Client: The target is a HigA family addiction module antidote protein from Pseudomonadota.

Target sequence: MSREVALVHPGEILLKDWLEPLGISQYALANAIGVPRRRINEIVRGQRAISADTATRLGAFFDVDAQGWLALQAWGIG

Starting nanobody: QVQLQESGGGLVQAGGSLRLSCAASGSISSRNLVGWYRQAPGKQREFVAISGRIGIIYAGSVKGRFTISRDNAKNTVYLQMNSLEPEDTAVYYCNVRKNSVWYWGQGTQVTVSA

This is the structural model for those sequences.
């Protein structure tokens, strides 16, 4: 099985594929899923990995199962 | 497949209230993303509100005045709009994400007179 989109930082996926197309700010997302604003900002800037807890909350909000965050887990697990 | 039909739009004076409904032909569960967007003439479509399973986000321009809600048993999404301003004049569209596909309604016109 090949994947064409390996190596993109999870924060870039969150920003470009979800937040920007939906018109949602990082601050509003952080509040909605119950995490600190700085955590979302650092993830988007590529300065923080997405933890399992954050990935679960993002998946619950965006209705994306654990497989949908496979790139995020691959980034964190290696 | 999901078909969406908005209703409840109309003409209202500034300061007034209006409630939009968005009826879906298929079932909607609490995990489906549902949202409202709007487009004024000559402008880009603009985010209004979105609700996921765990949380709700509003555009800054409508926060405190608009409330998104849903009744999953009736397969209906609502937008309660209070303290309406002329700048809220637009065609309002609901959308739903189901099975990784976004479905959009045809829109309902809201006109707010000064």
């Amino acid at each position: 099985m090949s994947r064409e989109v390996a190596l993109v930082h999870p924060g870039e996926i969150l920003l470009k594929d979800w937040l920007e197309p939906l018109g949602i700010s990082q601050y509003a997302l952080a509040n909605a899923i119950g995490v600190p604003r700085r955590r979302i900002n650092e993830i988007v800037r590529g300065q923080r990995a997405i933890s399992a807890d954050t990935a679960t909350r993002l998946g619950a909000f965006f209705d994306v199962d654990a497989q949908g965050w496979l790139a995020l887990q691959a980034w964190g697990i290696g | 497949q999901v078909q969406l039909q908005e209703s409840g739009g109309g003409l209202v004076q500034a300061g007034g209230s209006l409630r939009l409904s968005c009826a879906a032909s298929g079932s909607i569960s609490s995990r489906n993303l549902v949202g409202w967007y709007r487009q004024a003439p000559g402008k880009q479509r603009e985010f209004v509100a979105i609700s996921g399973r765990i949380g709700i986000i509003y555009a800054g321009s409508v926060k405190g005045r608009f409330t998104i809600s849903r009744d999953n048993a009736k397969n209906t999404v609502y937008l309660q709009m209070n303290s309406l301003e002329p700048e809220d004049t637009a065609v309002y569209y609901c959308n739903v994400r189901k099975n990784s596909v976004w479905y959009w309604g045809q829109g309902t016109q809201v006109t707010v007179s000064a």

Consultant: Every structure and binding change here is a computational prediction rather than an experimental observation.

Client: The first trial is p.Arg31Lys + p.Gly55Ala, numbering sequentially along each chain. The binder's Arg31, in CDR1, rests against target Asp63, while Gly55, in CDR2, grazes target Ala32 and Phe61. For binding, is this an upgrade or a downgrade?

Consultant: A predicted downgrade, so the starting nanobody remains the working design. No reliable pose emerges. Lysine may meet the aspartate less well, or alanine may restrict a loop that needs glycine's flexibility, but the effects can't be separated.

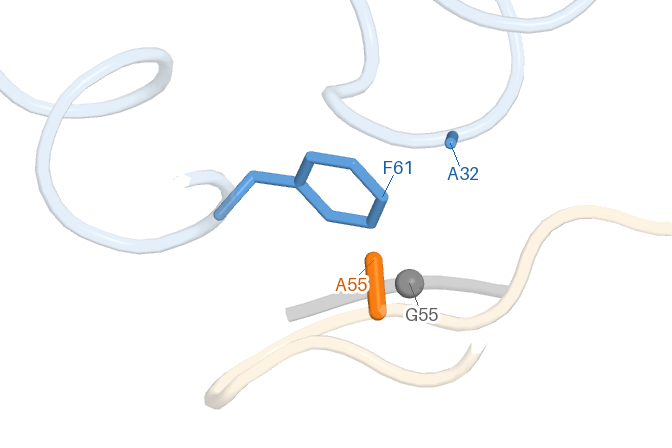
The p.Gly55Ala site with target Ala32 and Phe61, showing the old residue in gray, the new in orange and the target's in blue. In every panel, a dashed line is a polar contact in that particular model; the text follows the consensus of the predictions, so the two can differ.

Client: In CDR2, Arg53 leans on target Ala60. Give a verdict on p.Arg53Phe: tighter, looser or the same?

Consultant: Looser, by prediction, and it is dropped. The new contacts are uncertain, though a rigid, greasy ring may suit this spot less well than a polar side chain.

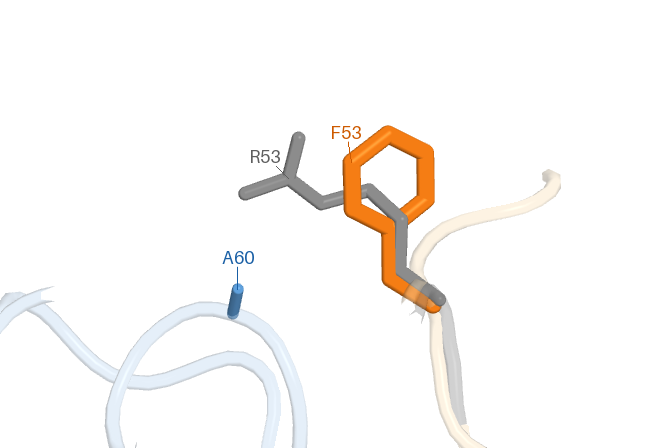
The p.Arg53Phe replacement beside target Ala60.

Client: The binder's Ile57, in CDR2, nestles among target Ile24, Ala28, Leu29, Ala32 and Phe61. Could p.Ile57Val weaken the interaction?

Consultant: Yes, it is expected to, so isoleucine stays. The variant can't be placed with confidence. Valine is one carbon smaller and probably leaves this hydrophobic patch underfilled.

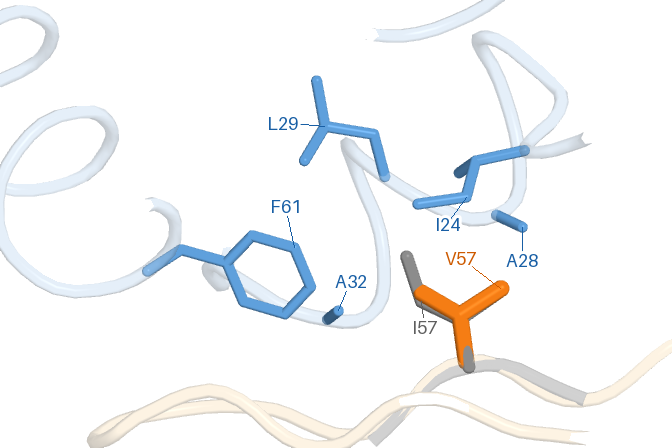
The p.Ile57Val replacement among target Ile24, Ala28, Leu29, Ala32 and Phe61.

Client: Then p.Ile57Phe offers that same patch a larger side chain. Upgrade or downgrade?

Consultant: A large predicted downgrade, and Ile57 again stays. There is no trustworthy pose, but the ring may be too bulky. With valine also losing, shape seems to matter as well as hydrophobicity.

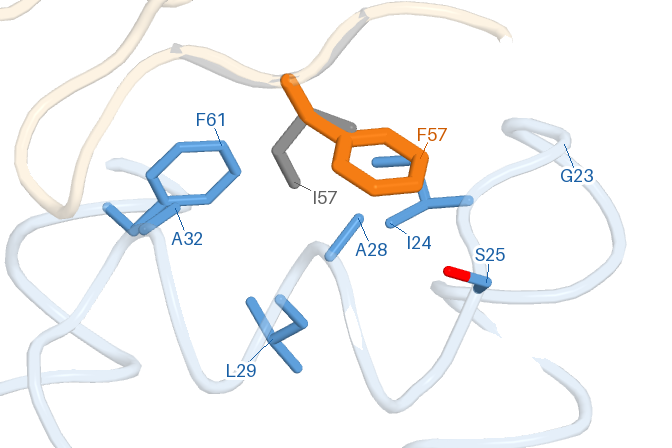
The p.Ile57Phe variant laid onto the earlier design's pose, with target residues including Ile24, Ala28, Leu29, Ala32 and Phe61.

Client: In CDR3, Arg97 lies against target Trp18 and hydrogen-bonds to the backbone of target Phe62 and Asp63. Is binding with p.Arg97Lys tighter, looser or the same?

Consultant: Tighter, as modelled, and this becomes the working design. Lys97 keeps the tryptophan contact and the backbone hydrogen bonds, while the binder's Ile50 loses touch with target Ile24. Lysine's compact charged tip may fit the backbone carbonyls more comfortably, but the contacts themselves don't explain the gain.

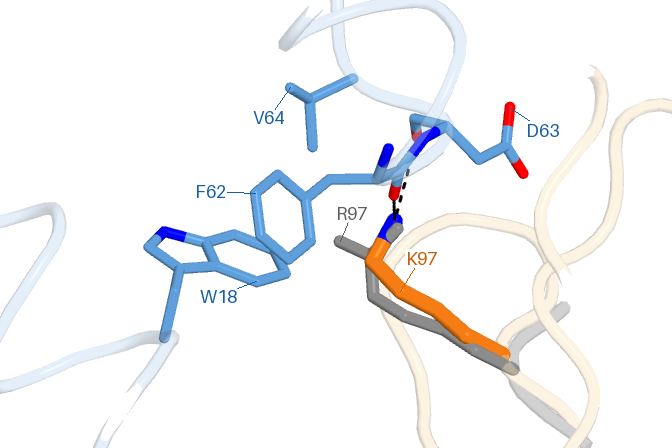
The p.Arg97Lys replacement with target Trp18, Phe62, Asp63 and Val64.

Client: With Lys97 in place, p.Arg31Lys + p.Gly55Ala comes up again. Here the binder's Arg31 both touches target Asp63 and forms a salt bridge with it, and Gly55 still skims target Ala32 and Phe61. Could the pair weaken binding?

Consultant: Yes, the predicted loss is large, and neither is kept. No dependable pose shows why. Lysine retains the charge, so the cause may be the loss of arginine's broad hydrogen-bonding group, the added methyl at position 55, or both.

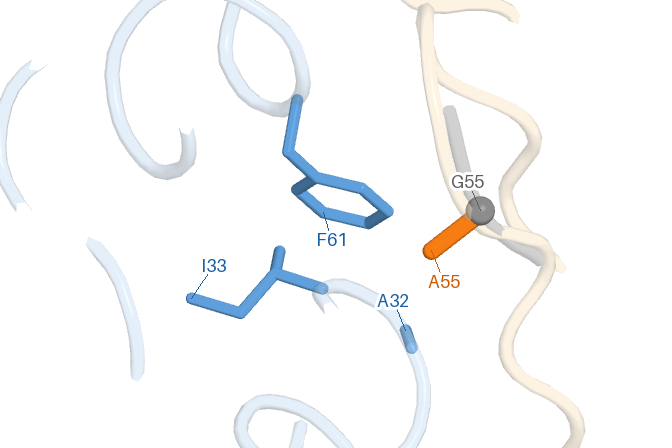
The p.Gly55Ala replacement laid onto the earlier design's pose, near target Ala32, Ile33 and Phe61.

Client: Back at the binder's Arg53, which rests on target Ala60, is p.Arg53Ser an upgrade or a downgrade?

Consultant: Neither; it is a sideways move in the predictions, so the working design keeps Arg53. Ser53 hydrogen-bonds to the backbone of target Ala60, which plausibly offsets the lost packing. Arginine's length and charge appear dispensable here.

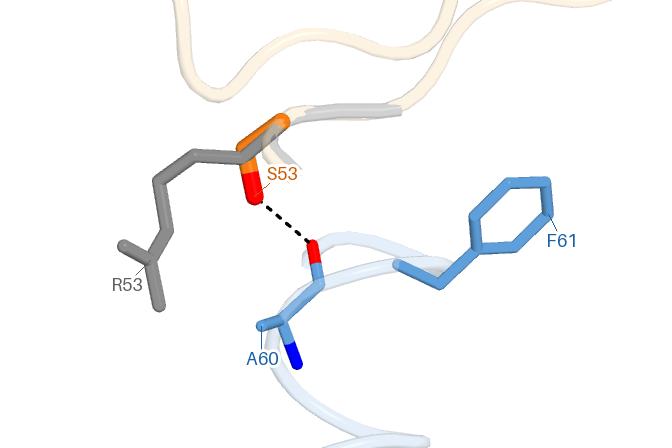
The p.Arg53Ser replacement beside target Ala60 and Phe61.

Client: Ile56, in CDR2, has only glancing contact with target Ala32 and Phe61. What is the verdict on p.Ile56Trp?

Consultant: Much looser predicted binding, so it is set aside. The bound arrangement is unclear. A large indole might disturb the loop that presents the binder's Ile54 and Ile57, so light contact need not mean spare room.

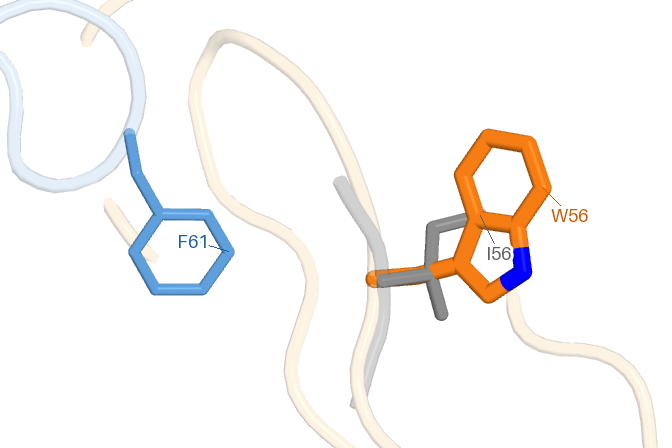
The p.Ile56Trp replacement near target Phe61.

Client: Next is p.Leu33Met + p.Ile57Leu. Leu33, in CDR1, meets target Phe61 and Phe62, and the binder's Ile57 fills the patch around target Ile24, Ala28 and Phe61. Could these weaken the interaction?

Consultant: Yes, severely, according to the prediction, and both are discarded. The variant has no convincing pose. Both replacements stay hydrophobic, which suggests that the altered branching spoils a close fit, though neither can be blamed individually.

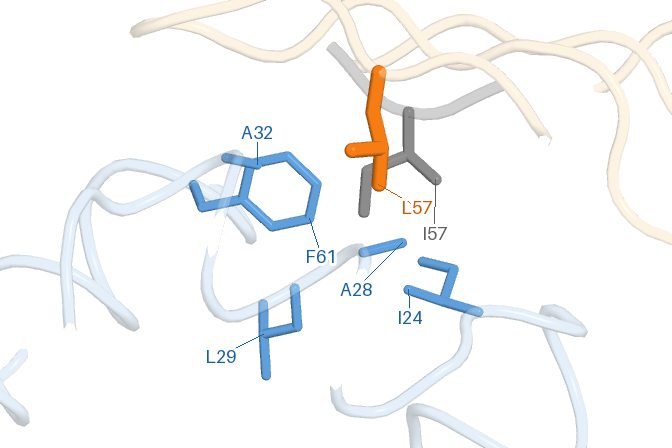
The p.Ile57Leu replacement among target Ile24, Ala28, Leu29, Ala32 and Phe61.

Client: Ile54, in CDR2, sits against target Ile33, Arg57, Ala60 and Phe61. Is p.Ile54Glu an upgrade or a downgrade?

Consultant: A computed downgrade, so Ile54 stays. Glu54 keeps only target Ala60, touching it and forming a hydrogen bond between their backbones; it makes no salt bridge with target Arg57.

Other binder residues shift too. Arg31 trades packing against target Asp63 for a salt bridge with target Asp65, and Arg53 trades target Ala60 for a backbone-to-backbone hydrogen bond with target Phe61. Ile50 regains target Ile24, while Lys97 loses its bond to target Phe62. The new polar contacts apparently don't repay the lost hydrophobic packing.

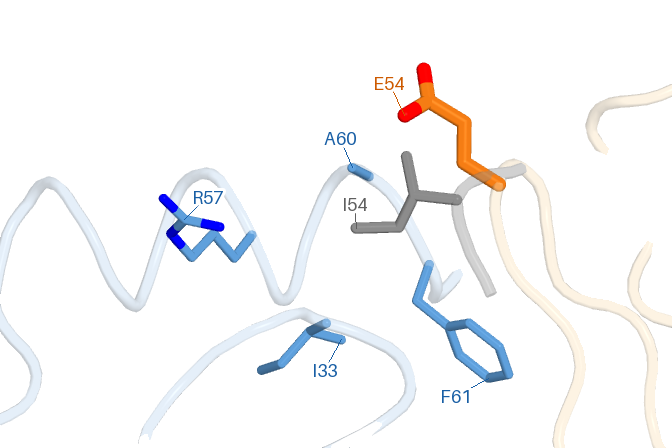
The p.Ile54Glu replacement with target Ile33, Arg57, Ala60 and Phe61.

Client: In the working design's CDR2, Ile50 contacts target Leu22, and Gly52 just brushes target Phe61. Tighter, looser or the same with p.Ile50Met + p.Gly52Val?

Consultant: Far looser, by prediction, and neither carries forward. With the pose unresolved, I can only suggest that branched valine crowds target Phe61, or that flexible methionine fits less snugly than isoleucine.

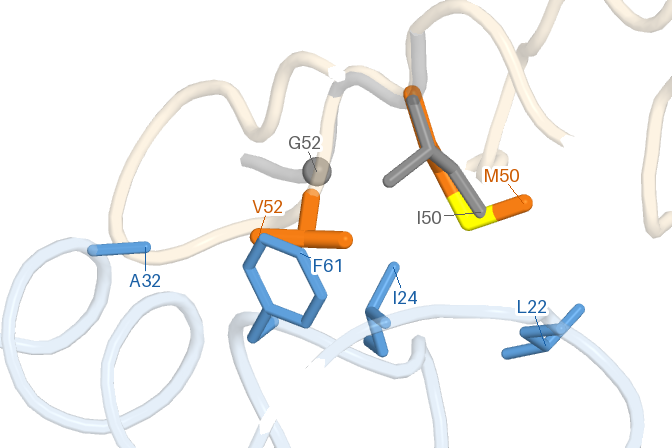
The p.Ile50Met + p.Gly52Val variant laid onto the earlier design's pose, with target Leu22, Ile24, Ala32 and Phe61.

Client: The replacement p.Arg31Glu reverses the charge of the binder residue that is salt-bridged to target Asp63. Could that weaken binding?

Consultant: Yes, it is expected to weaken it greatly, so Arg31 remains. Glutamate's contacts can't be assigned reliably, but it likely turns an attraction into repulsion between two carboxylates.

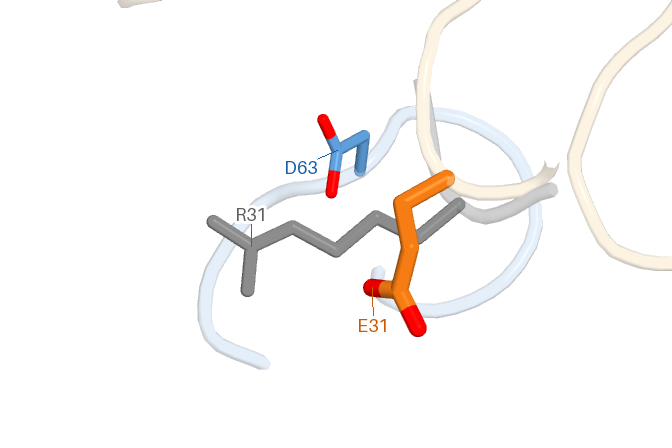
The p.Arg31Glu replacement near target Asp63.

Client: Now consider p.Ile54Arg + p.Gly55Gln. The binder's Ile54 covers target Ile33, Arg57, Ala60 and Phe61, and Gly55 scarcely reaches target Ala32 and Phe61. Upgrade or downgrade?

Consultant: A steep predicted downgrade, leaving the working design unchanged. No firm pose is available. Arginine would bring positive charge to a largely nonpolar patch beside target Arg57, and glutamine could crowd the loop; either might be responsible.

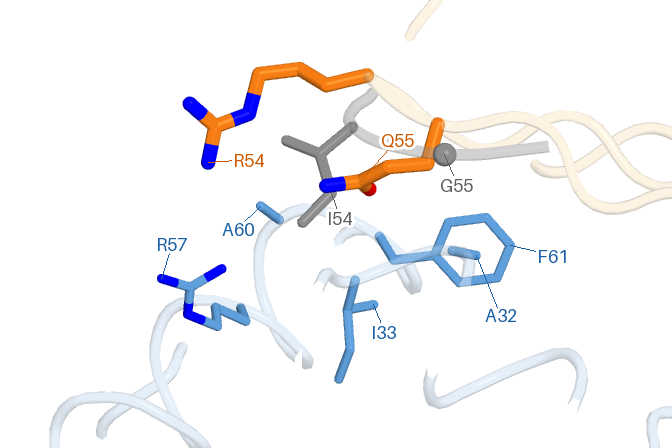
The p.Ile54Arg + p.Gly55Gln replacements with target Ala32, Ile33, Arg57, Ala60 and Phe61.

Client: The binder's Arg31 pairs with target Asp63, and its Arg53 touches target Ala60. What is your verdict on p.Arg31Tyr + p.Arg53Ser?

Consultant: Much looser, as computed, so the pair is dropped. Its contacts are uncertain, but p.Arg53Ser alone is about neutral, which points to Tyr31. An uncharged ring cannot form the salt bridge, and that is a likely cost.

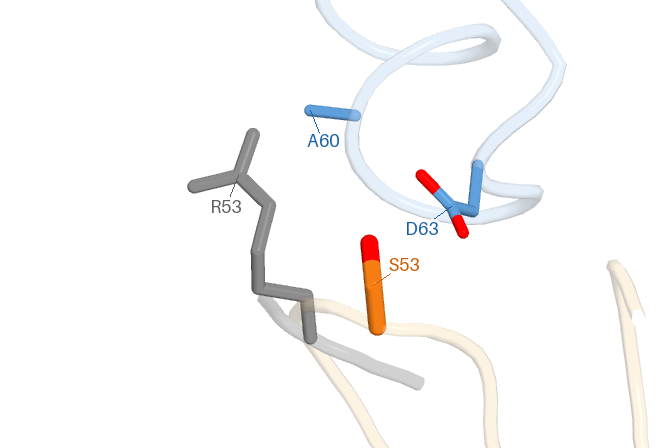
The p.Arg53Ser replacement with target Ala60 and Asp63.

Client: The binder's Gly52 makes only faint contact with target Phe61. Could p.Gly52Met weaken the interaction?

Consultant: Yes, a large loss is predicted, and methionine is not adopted. There is no credible pose to inspect, but the gap beside target Phe61 is probably too small for such a long side chain.

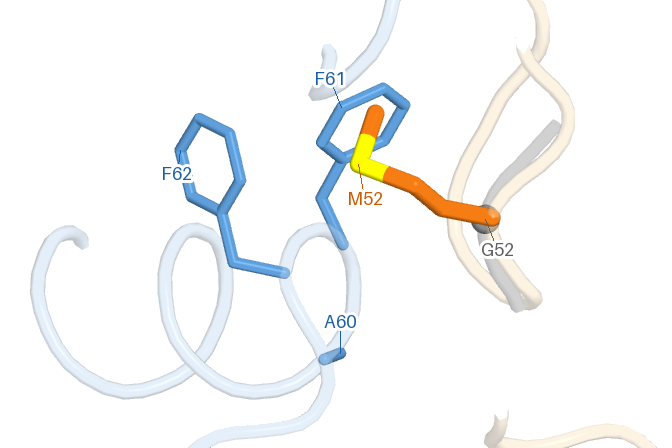
The p.Gly52Met variant laid onto the earlier design's pose, beside target Ala60, Phe61 and Phe62.

Client: With p.Gly52Ser + p.Arg53Ser, the glycine grazing target Phe61 and the arginine resting on target Ala60 both change. Upgrade or downgrade?

Consultant: A predicted upgrade, and both serines join Lys97 in the working design. Ser52 now sits against target Phe61, and Ser53 hydrogen-bonds to the backbone of target Ala60. Since Ser53 alone changes little, Ser52 probably supplies the gain, by itself or together with its neighbor. Serine seems just large enough to fill the gap without crowding it.

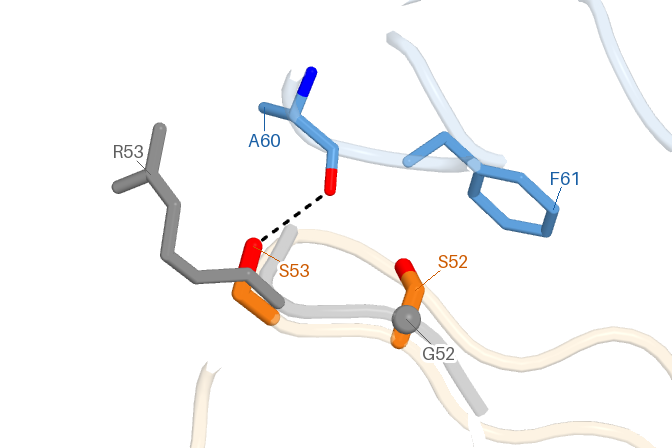
The p.Gly52Ser + p.Arg53Ser replacements beside target Ala60 and Phe61.

Client: From that design, p.Ser52Trp replaces the serine lying against target Phe61. Tighter, looser or the same?

Consultant: Far looser in the prediction, so Ser52 stays. The variant can't be positioned reliably. Tryptophan likely overfills the space, in line with the loss for methionine and for the pair containing valine.

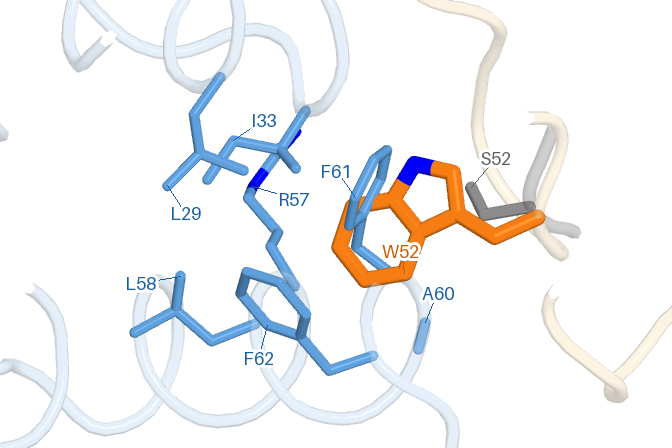
The p.Ser52Trp variant laid onto the earlier design's pose, with target residues including Leu29, Ile33, Arg57, Ala60 and Phe61.

Client: Which design comes out best overall?

Consultant: The one carrying p.Gly52Ser + p.Arg53Ser + p.Arg97Lys. Its predicted binding is far better than the starting nanobody's, with moderate confidence in the modelled interface.

Final sequence: QVQLQESGGGLVQAGGSLRLSCAASGSISSRNLVGWYRQAPGKQREFVAISSSIGIIYAGSVKGRFTISRDNAKNTVYLQMNSLEPEDTAVYYCNVKKNSVWYWGQGTQVTVSA

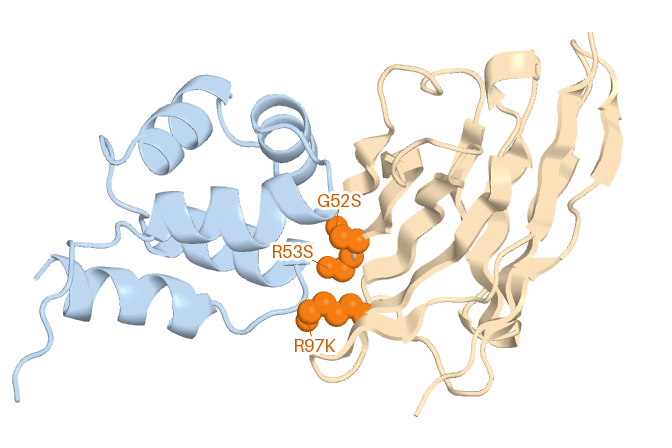
The whole final complex, with the target in pale blue, the binder in pale orange and the side chains that differ from the start as orange spheres.

Client: What does this target want from a binder?

Consultant: The predictions favor closely fitted hydrophobic side chains around target Phe61. The binder's Ile54 covers target Ile33, Arg57, Ala60 and Phe61; its Ile57 meets target Ile24, Ala28, Ala32 and Phe61; and its Leu33 touches target Phe61 and Phe62. Alongside, the binder's Tyr37, Phe47, Ile50 and Trp102 cover the target's Leu22 to Ile24 stretch, though no trial isolates their contributions.

Around that core, they favor lysine at binder position 97, reaching target Trp18 and the backbone of Phe62 and Asp63, and arginine at 31, beside target Asp63. A small serine suits binder position 52, while 53 accepts serine or arginine.

On the binder, they argue against glutamate at 31 or 54, a smaller or aromatic residue at 57, phenylalanine at 53, and bulk at 52 or 56. Gly55 is also best left alone, although its replacements appear only alongside other changes.